# Fitting a helical minibinder to a DinB-like domain

The most distinctive residue of this site is a tryptophan on one of the target's helices, with small side chains on a neighboring helix and a histidine-bearing loop close by. The target is a DinB-like domain-containing protein, and the binder is a 63-residue minibinder that meets it with two helices.

Target sequence: MIQSNISLETLLQSLQATRHALLSEVETLNDTDVNIRPRRDKWSIIQIMHHLHLVEQSITSALVYALQKREGKFVPFKDLQLTLDRTYKREAPQQMQPTETLMKKQHGIQLLEHSRQELLHTLHSIIDEKELCQNSLKHSIFQELSLYQWIQFLDLHEQRHLTQLKEAKHAILQR

Starting binder: STEFVKALSQSGLAILLKKLAEATERARNAPPGSQEEKDLQELADATYEQLMIKMDEAIRNGQ

Structure prediction before any mutation:
């Protein structure tokens, strides 16, 4: 059984825990801190938050598209963590950064809350949870992922950026 | 907010997000089997491909 013991509730609990940890990290920072880039080649905390928001919106839009088309199929469960570690470690950064994104901390939080609410509304519209595993979308790295693993991918991506955010916070606070 | 809308509208990803959402909704509301529905589905399909390319670029740049 490739996807035994998979549940939407477990996945949503993980998404909530990751987001809670991220918001807890920024709670004590002021507007100046969140906008400081720790180095010229590193993102500020606001830039990390804005990036997370855009990826969440993108995955939500992809889910809406898949739910309307219903042309996907069952695909085998993939080991997202192993493949993402190998892929992202080997590839050079591309020049696609938000141009000097400066915003108040609370605005960054509101972006994350808004995209999370859009995601949750989309997921709550799914009447039959089996569709998460029986519907799929093409992915540039994995060729095709079930809708369930698209949500897993979102959570893993946010976990990687939570680590990056903690490093930025540490660097900013020691300067 | 105005700063938020400006940041999104200047991003290729934000443009594709809006375009995909609109095409998908319009296709859902088009008469079933009509040429309008087919055209909107083709637009949504093409927009989805572009969105995935831009999302992958954004993720890679976050490394």
């Amino acid at each position: 059984m490739i996807q035994s013991n998979i549940s939407l509730e477990t996945l949503l609990q993980s998404l909530q825990a990751t987001r809670h940890a991220l918001l807890s990290e920024v709670e004590t920072l002021n507007d100046t801190d969140v906008n400081i880039r720790p180095r010229r080649d590193k993102w500020s905390i606001i830039q990390i938050m804005h990036h997370l928001h855009l990826v969440e919106q993108s995955i939500t839009s992809a889910l809406v598209y898949a739910l309307q088309k219903r042309e996907g199929k069952f695909v085998p469960f993939k080991d997202l963590q192993l493949t993402l570690d190998r892929t992202y470690k080997r590839e050079a950064p591309q020049q696609m950064q938000p141009t000097e994104t400066l915003m108040k901390k609370q605005h960054g939080i509101q972006l994350l809350e808004h995209s999370r609410q859009e995601l949750l509304h989309t997921l709550h519209s799914i009447i039959d949870e089996k569709e998460l595993c029986q519907n799929s979308l093409k992915h540039s790295i994995f060729q095709e992922l079930s809708l369930y693993q698209w949500i897993q991918f979102l959570d893993l991506h946010e976990q990687r950026h939570l680590t990056q955010l903690k490093e930025a916070k540490h660097a900013i606070l020691q300067r | 907010s105005t700063e938020f809308v400006k940041a999104l509208s200047q991003s290729g990803l934000a443009i594709l997000l809006k375009k995909l959402a609109e095409a998908t909704e319009r296709a859902r509301n088009a008469p079933p089997g009509s040429q309008e529905e087919k055209d909107l589905q083709e637009l949504a399909d093409a927009t989805y491909e572009q969105l995935m390319i831009k999302m992958d670029e954004a993720i890679r740049n976050g490394q």

Every structure and outcome here comes from computation, with nothing measured in an assay. Each mutant is built from the running best and compared with it. Changed residues always belong to the binder, and the partners they touch belong to the target.

## The edges of the site

The first mutant is L8V, in helix 1, where leucine only grazes the target's H50. Carrying L8V, the binder is predicted to attach about as firmly, so the start remains the running best. Valine finds no lasting partner, and binder N61 loses its hydrogen bond to the M96 backbone, apparently at little cost.

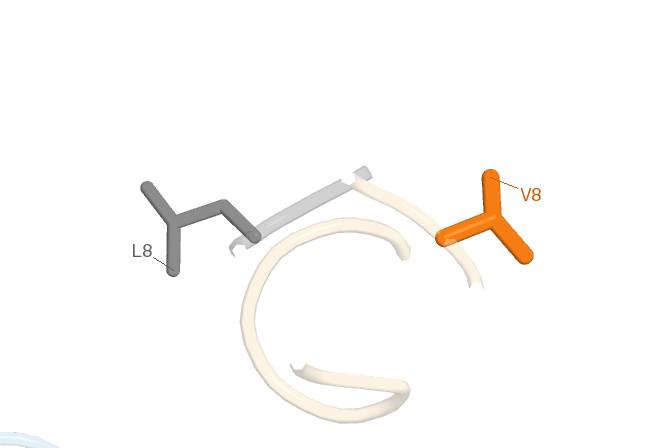
L8V, with the old binder laid onto the new pose and no target residue close enough to draw; close-ups show old side chains in gray, new ones in orange and target residues in blue. Throughout, dashed lines are the polar contacts of just the one model drawn; only those that persist from model to model count as bonds in the text.

Next come Q41R and A58V in helix 2. Q41 brushes Q68 and K69, while A58 brushes W43, H51 and M96. Modeling suggests that the binder retains its affinity, and neither change is kept. R41 hydrogen-bonds to Q68, V58 skims H51, and binder L51 loses touch with S58. These small shifts may cancel out.

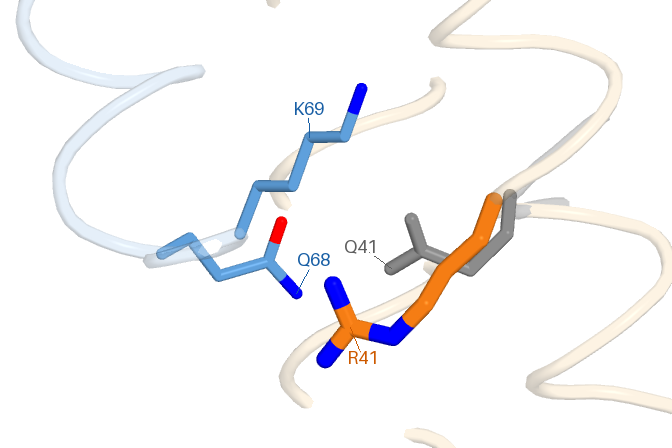
Q41R beside the target's Q68 and K69.

## The target's K138–S140 stretch and Y65

A27S alters a helix 1 residue that hardly reaches Q68, and D56A alters the helix 2 aspartate that rests against S140 and hydrogen-bonds to it. This mutant shows a predicted affinity loss and is dropped. It cannot be placed reliably on the target. Alanine cannot make the S140 bond, which makes D56A the likelier cause, though neither change is tested alone.

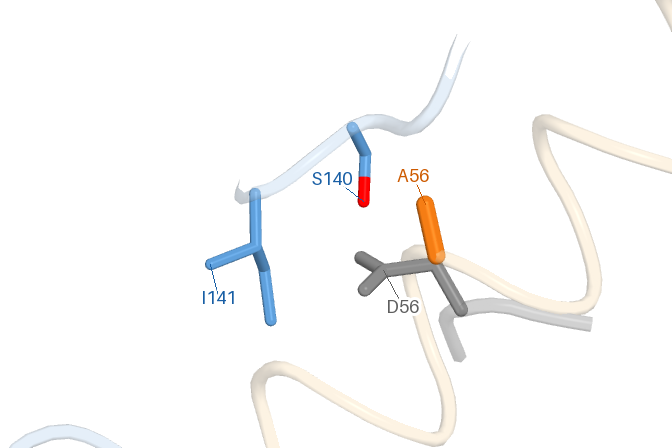
D56A with the target's S140 and I141.

M52F replaces a helix 2 methionine lying against the site's tryptophan, W150. The computed effect is favorable for binding, and this becomes the running best. F52 lies along K138, H139 and S140, and binder E49 gains a salt bridge with K138. The broad ring probably suits this stretch well enough to outweigh the loss of the binder's L51 contact and N61 hydrogen bond.

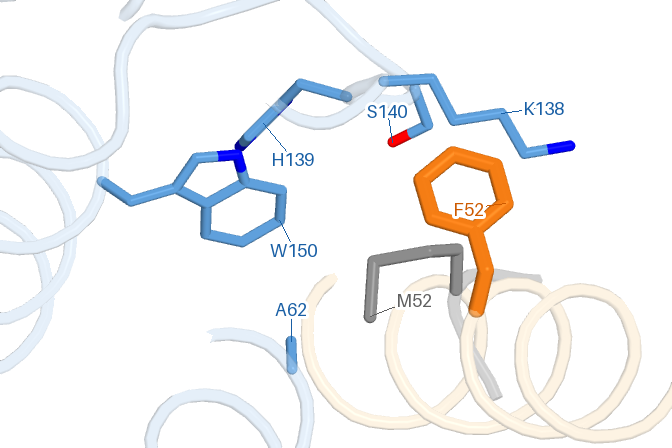
M52F among the target's A62, K138, H139, S140 and W150.

A44I and D45W sit side by side in helix 2. A44 nestles against Y65, while D45 hydrogen-bonds to Y65 and forms a salt bridge with K69. If you make both, predicted binding goes down sharply, so they are discarded. No trustworthy binding geometry emerges. Plausibly, the added bulk crowds Y65 just as the charge pairing disappears.

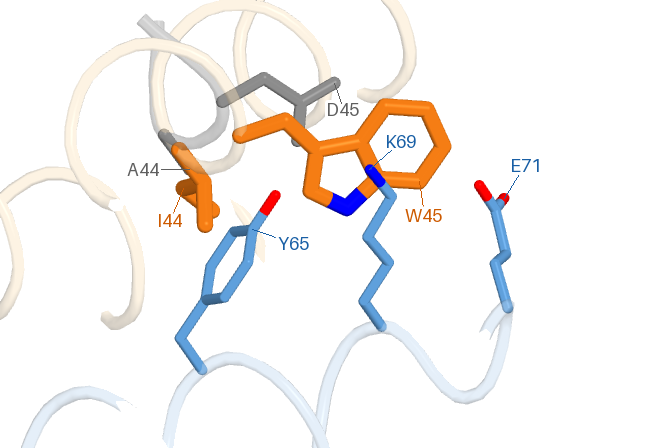
D45W and A44I, laid onto the earlier design's pose, near the target's Y65, K69 and E71.

D45N and E49P alter that same aspartate and the helix 2 glutamate paired with K138. Carrying these, the binder is expected to attach far less firmly, and the running best stands. Its placement is again uncertain. Both salt bridges lose their acids, and proline tends to disrupt a helix, so several causes are possible.

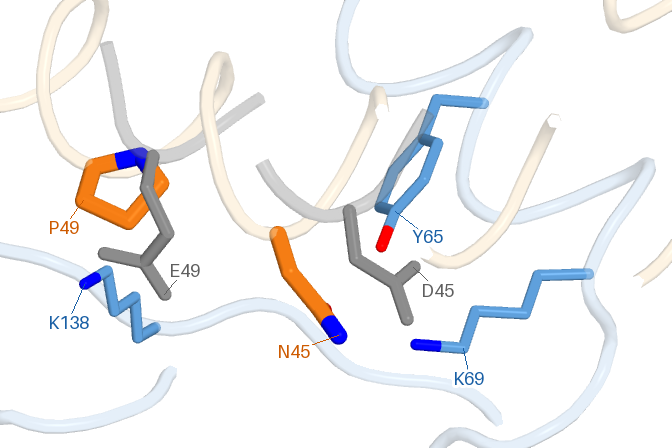
E49P and D45N, laid onto the earlier design's pose, with the target's Y65, K69 and K138.

S11E changes a helix 1 residue with no regular partner. It comes with Y48F in helix 2, where tyrosine touches A62, Y65 and L137 and hydrogen-bonds to the K138 backbone. Modeling suggests that the binder gains affinity, and both are carried forward. E11 stays out of contact, while F48 gives up the hydrogen bond but leans on A62, Y65, L137 and K138. The ring seems to matter more than its hydroxyl, but the contacts don't explain the gain.

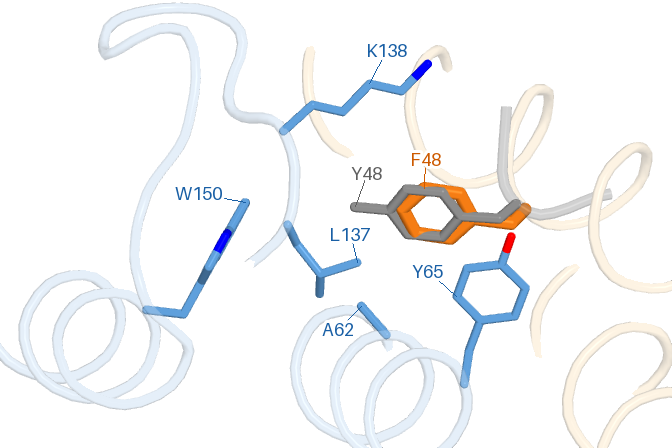
Y48F amid the target's A62, Y65, L137, K138 and W150.

## Around the target's S58 and the binder's tail

L17Y and M55L approach the target's S58 from different helices. L17, in helix 1, touches Q57 and S58, and M55, in helix 2, touches S58, I59 and W150. The mutant shows a large predicted affinity gain and becomes the running best. Y17 keeps leucine's contacts and adds a hydrogen bond to H53, while L55 settles against V55, S58 and W150. Tyrosine's reach and leucine's compact, nonpolar shape may both contribute.

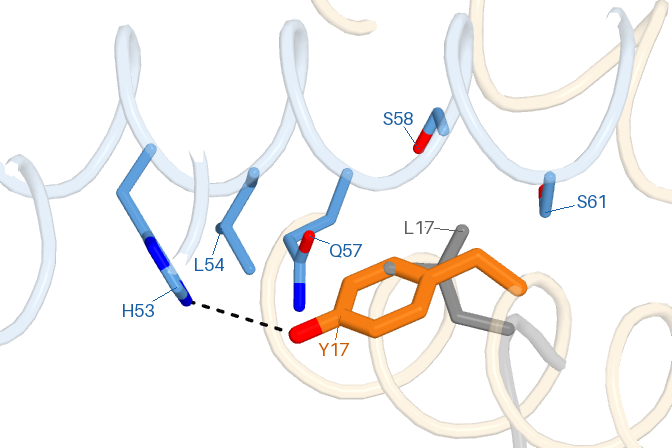
L17Y with the target's H53, L54, Q57, S58 and S61.

Y17L removes the tyrosine bonded to H53, and G62E replaces the glycine ending helix 2, in loose contact with W43, H51, R160, H161 and Q164. The computed effect is strongly unfavorable for binding, and both are rejected. The complex has no dependable arrangement. Since earlier designs dock with L17, glutamate crowding the glycine's space is a reasonable suspect, on top of the lost hydrogen bond.

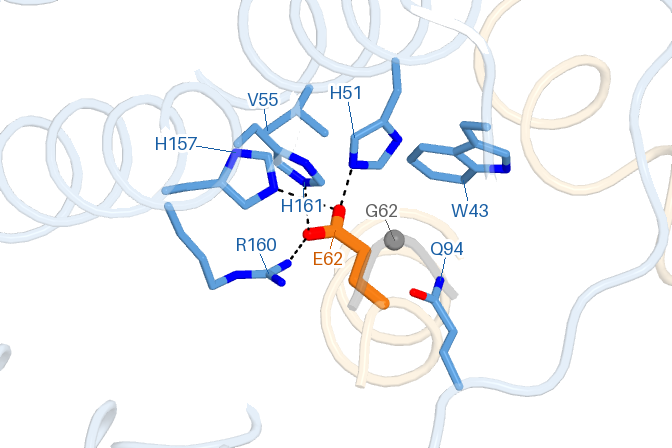
G62E near the target's W43, H51, V55, Q94, H157, R160 and H161.

E22Q neutralizes a helix 1 residue that has no consistent contact. If you make it, predicted binding stays put, as does the running best. Glutamine finds no partner either, so this charge probably matters little.

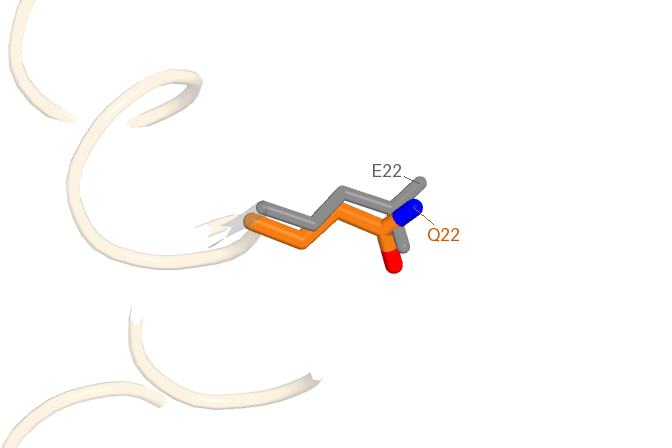
E22Q, with no target residue near enough to be drawn.

I59Q changes the helix 2 isoleucine lying against F153 and H157, and Q63F changes the last residue, which rests on Y88. Carrying the pair, the binder is predicted to attach less firmly, so it is set aside. Q59 keeps only F153, F63 merely skims Y88, R160 and H161, and binder L13 loses L54. A polar amide may suit that aromatic patch poorly, though either change could be responsible.

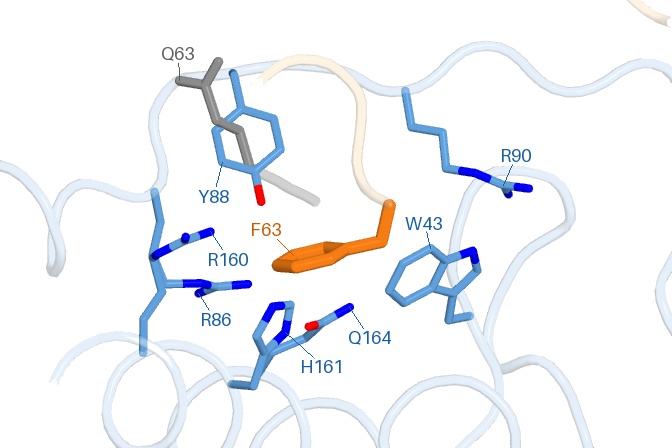
Q63F, with the old binder laid onto the new pose, near the target's W43, R86, Y88, R90, R160, H161 and Q164.

Q41M and L55Q are both in helix 2, where Q41 brushes Q68 and K69, and L55 touches V55, S58 and W150. Modeling suggests that the binder loses affinity, and neither is kept. M41 gains contact with Y65, Q68 and K69. Q55 hydrogen-bonds to S58 and keeps W150 but leaves V55, while binder I59 loses H157 and Q63 loses Y88. The new bond probably fails to repay the cost of burying a polar group.

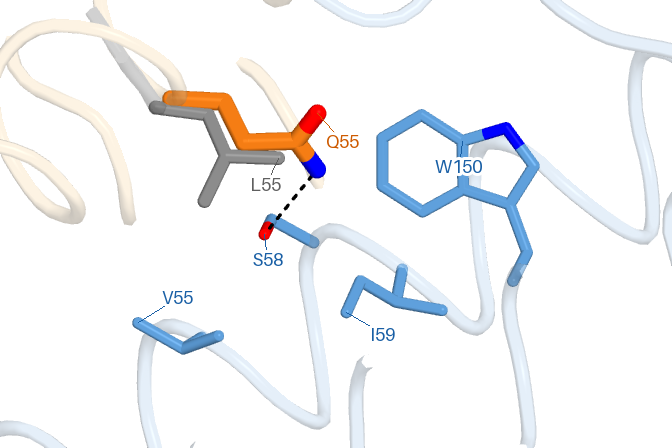
L55Q among the target's V55, S58, I59 and W150.

## The binder's aromatic positions and their neighbors

F52Y adds a hydroxyl to the helix 2 ring lying along K138, H139 and S140. The mutant shows predicted affinity parity, so phenylalanine stays. Tyrosine touches the same residues, suggesting that the ring does the work.

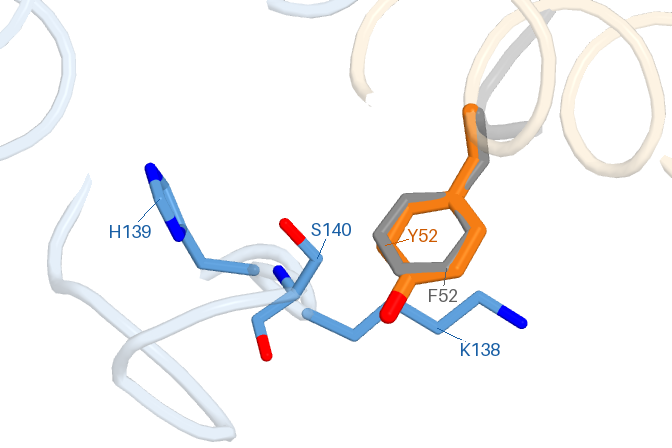
F52Y alongside the target's K138, H139 and S140.

R28Y replaces a helix 1 arginine resting on Q68, and F48Y restores tyrosine against A62, Y65, L137 and K138. The computed effect is neutral for binding, and the running best is unchanged. Both positions keep their partners, and binder T24 gains a backbone hydrogen bond with Q68. Either ring seems acceptable at 48, so the earlier gain cannot safely be credited to Y48F.

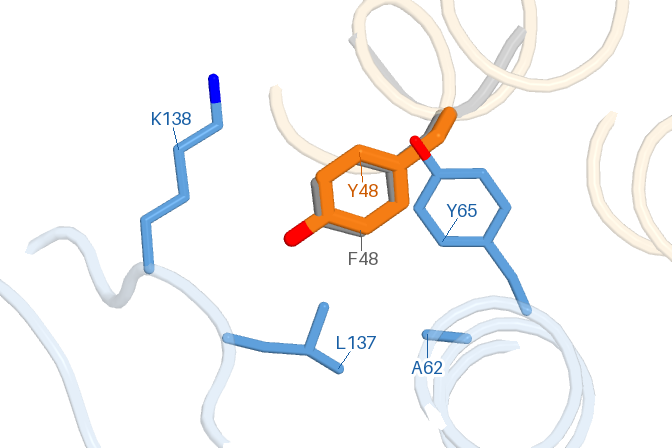
F48Y with the target's A62, Y65, L137 and K138.

L13E, at a helix 1 leucine touching L54, is combined with F52Y at the ring beside K138–S140. If you make both, predicted binding goes down, and they are dropped. E13 keeps L54 and hydrogen-bonds to S58, Y52 bonds to the S140 backbone, and binder Y17 gains a backbone bond with S61. Because F52Y alone is neutral, the likely cost is placing a charge against nonpolar L54.

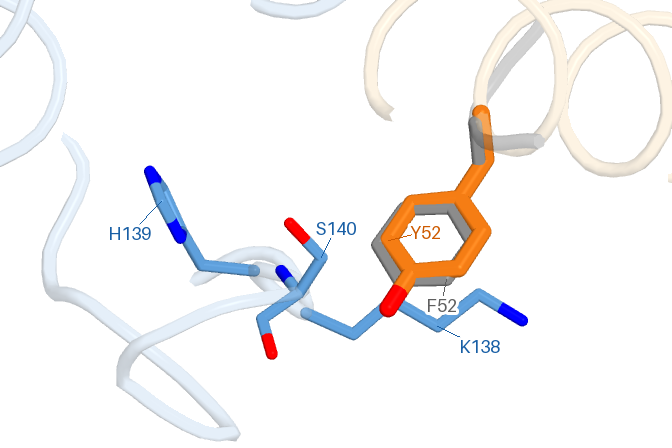
F52Y next to the target's K138, H139 and S140.

Y17Q replaces the helix 1 tyrosine that bonds to H53 and lies over Q57 and S58. Carrying it, the binder is expected to attach less firmly, so tyrosine stays. Q17 keeps Q57 and S58 and gains a backbone hydrogen bond with S61, and binder N61 now touches M96. The H53 bond is gone, however, which suggests that tyrosine's ring and reach matter.

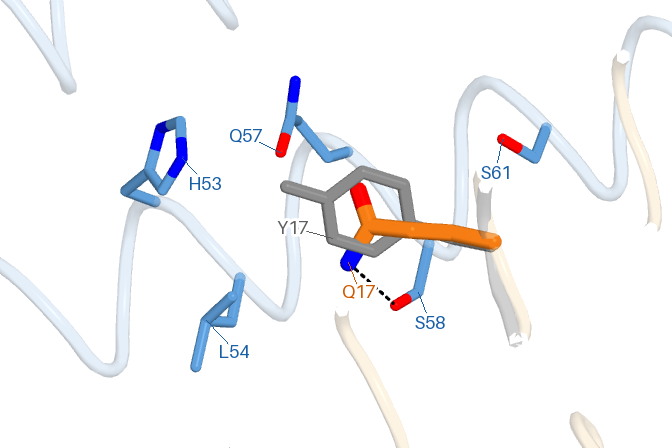
Y17Q with the target's H53, L54, Q57, S58 and S61.

## What this target wants

The overall best carries S11E, L17Y, Y48F, M52F and M55L. It is predicted to bind far better than the start, with a confidently modeled interface.

Final binder: STEFVKALSQEGLAILYKKLAEATERARNAPPGSQEEKDLQELADATFEQLFIKLDEAIRNGQ

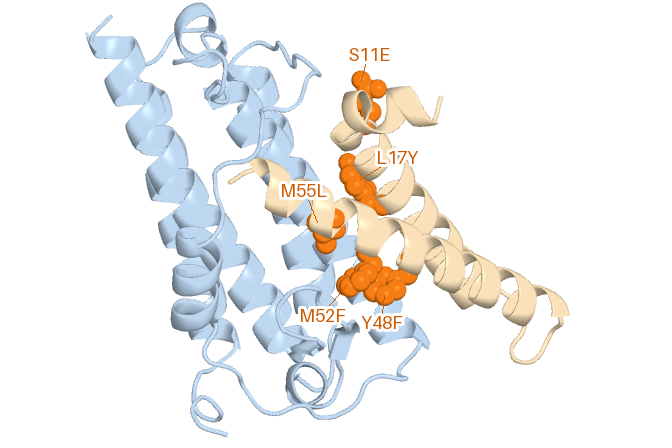
The final complex, with the target in pale blue, the binder in pale orange and the side chains that differ from the start as orange spheres.

On helix 1, the predictions favor a nonpolar residue at 13 against the target's L54, and tyrosine at 17 to reach H53. On helix 2, they favor phenylalanine or tyrosine at 48, between Y65 and L137, and at 52, along K138–S140. Leucine at 55 suits V55 and W150, and isoleucine at 59 suits F153 and H157.

The favored designs also keep binder D45, E49 and D56, paired with the target's K69, K138 and S140, although none is changed alone. Positions 8 and 22 tolerate the mild changes tried.

The predictions argue against polar or charged residues at 13, 55 and 59, even where they add hydrogen bonds. With the caveat that the evidence comes from paired changes, they also discourage bulk at 44 and 45, proline within helix 2, and glutamate in place of G62.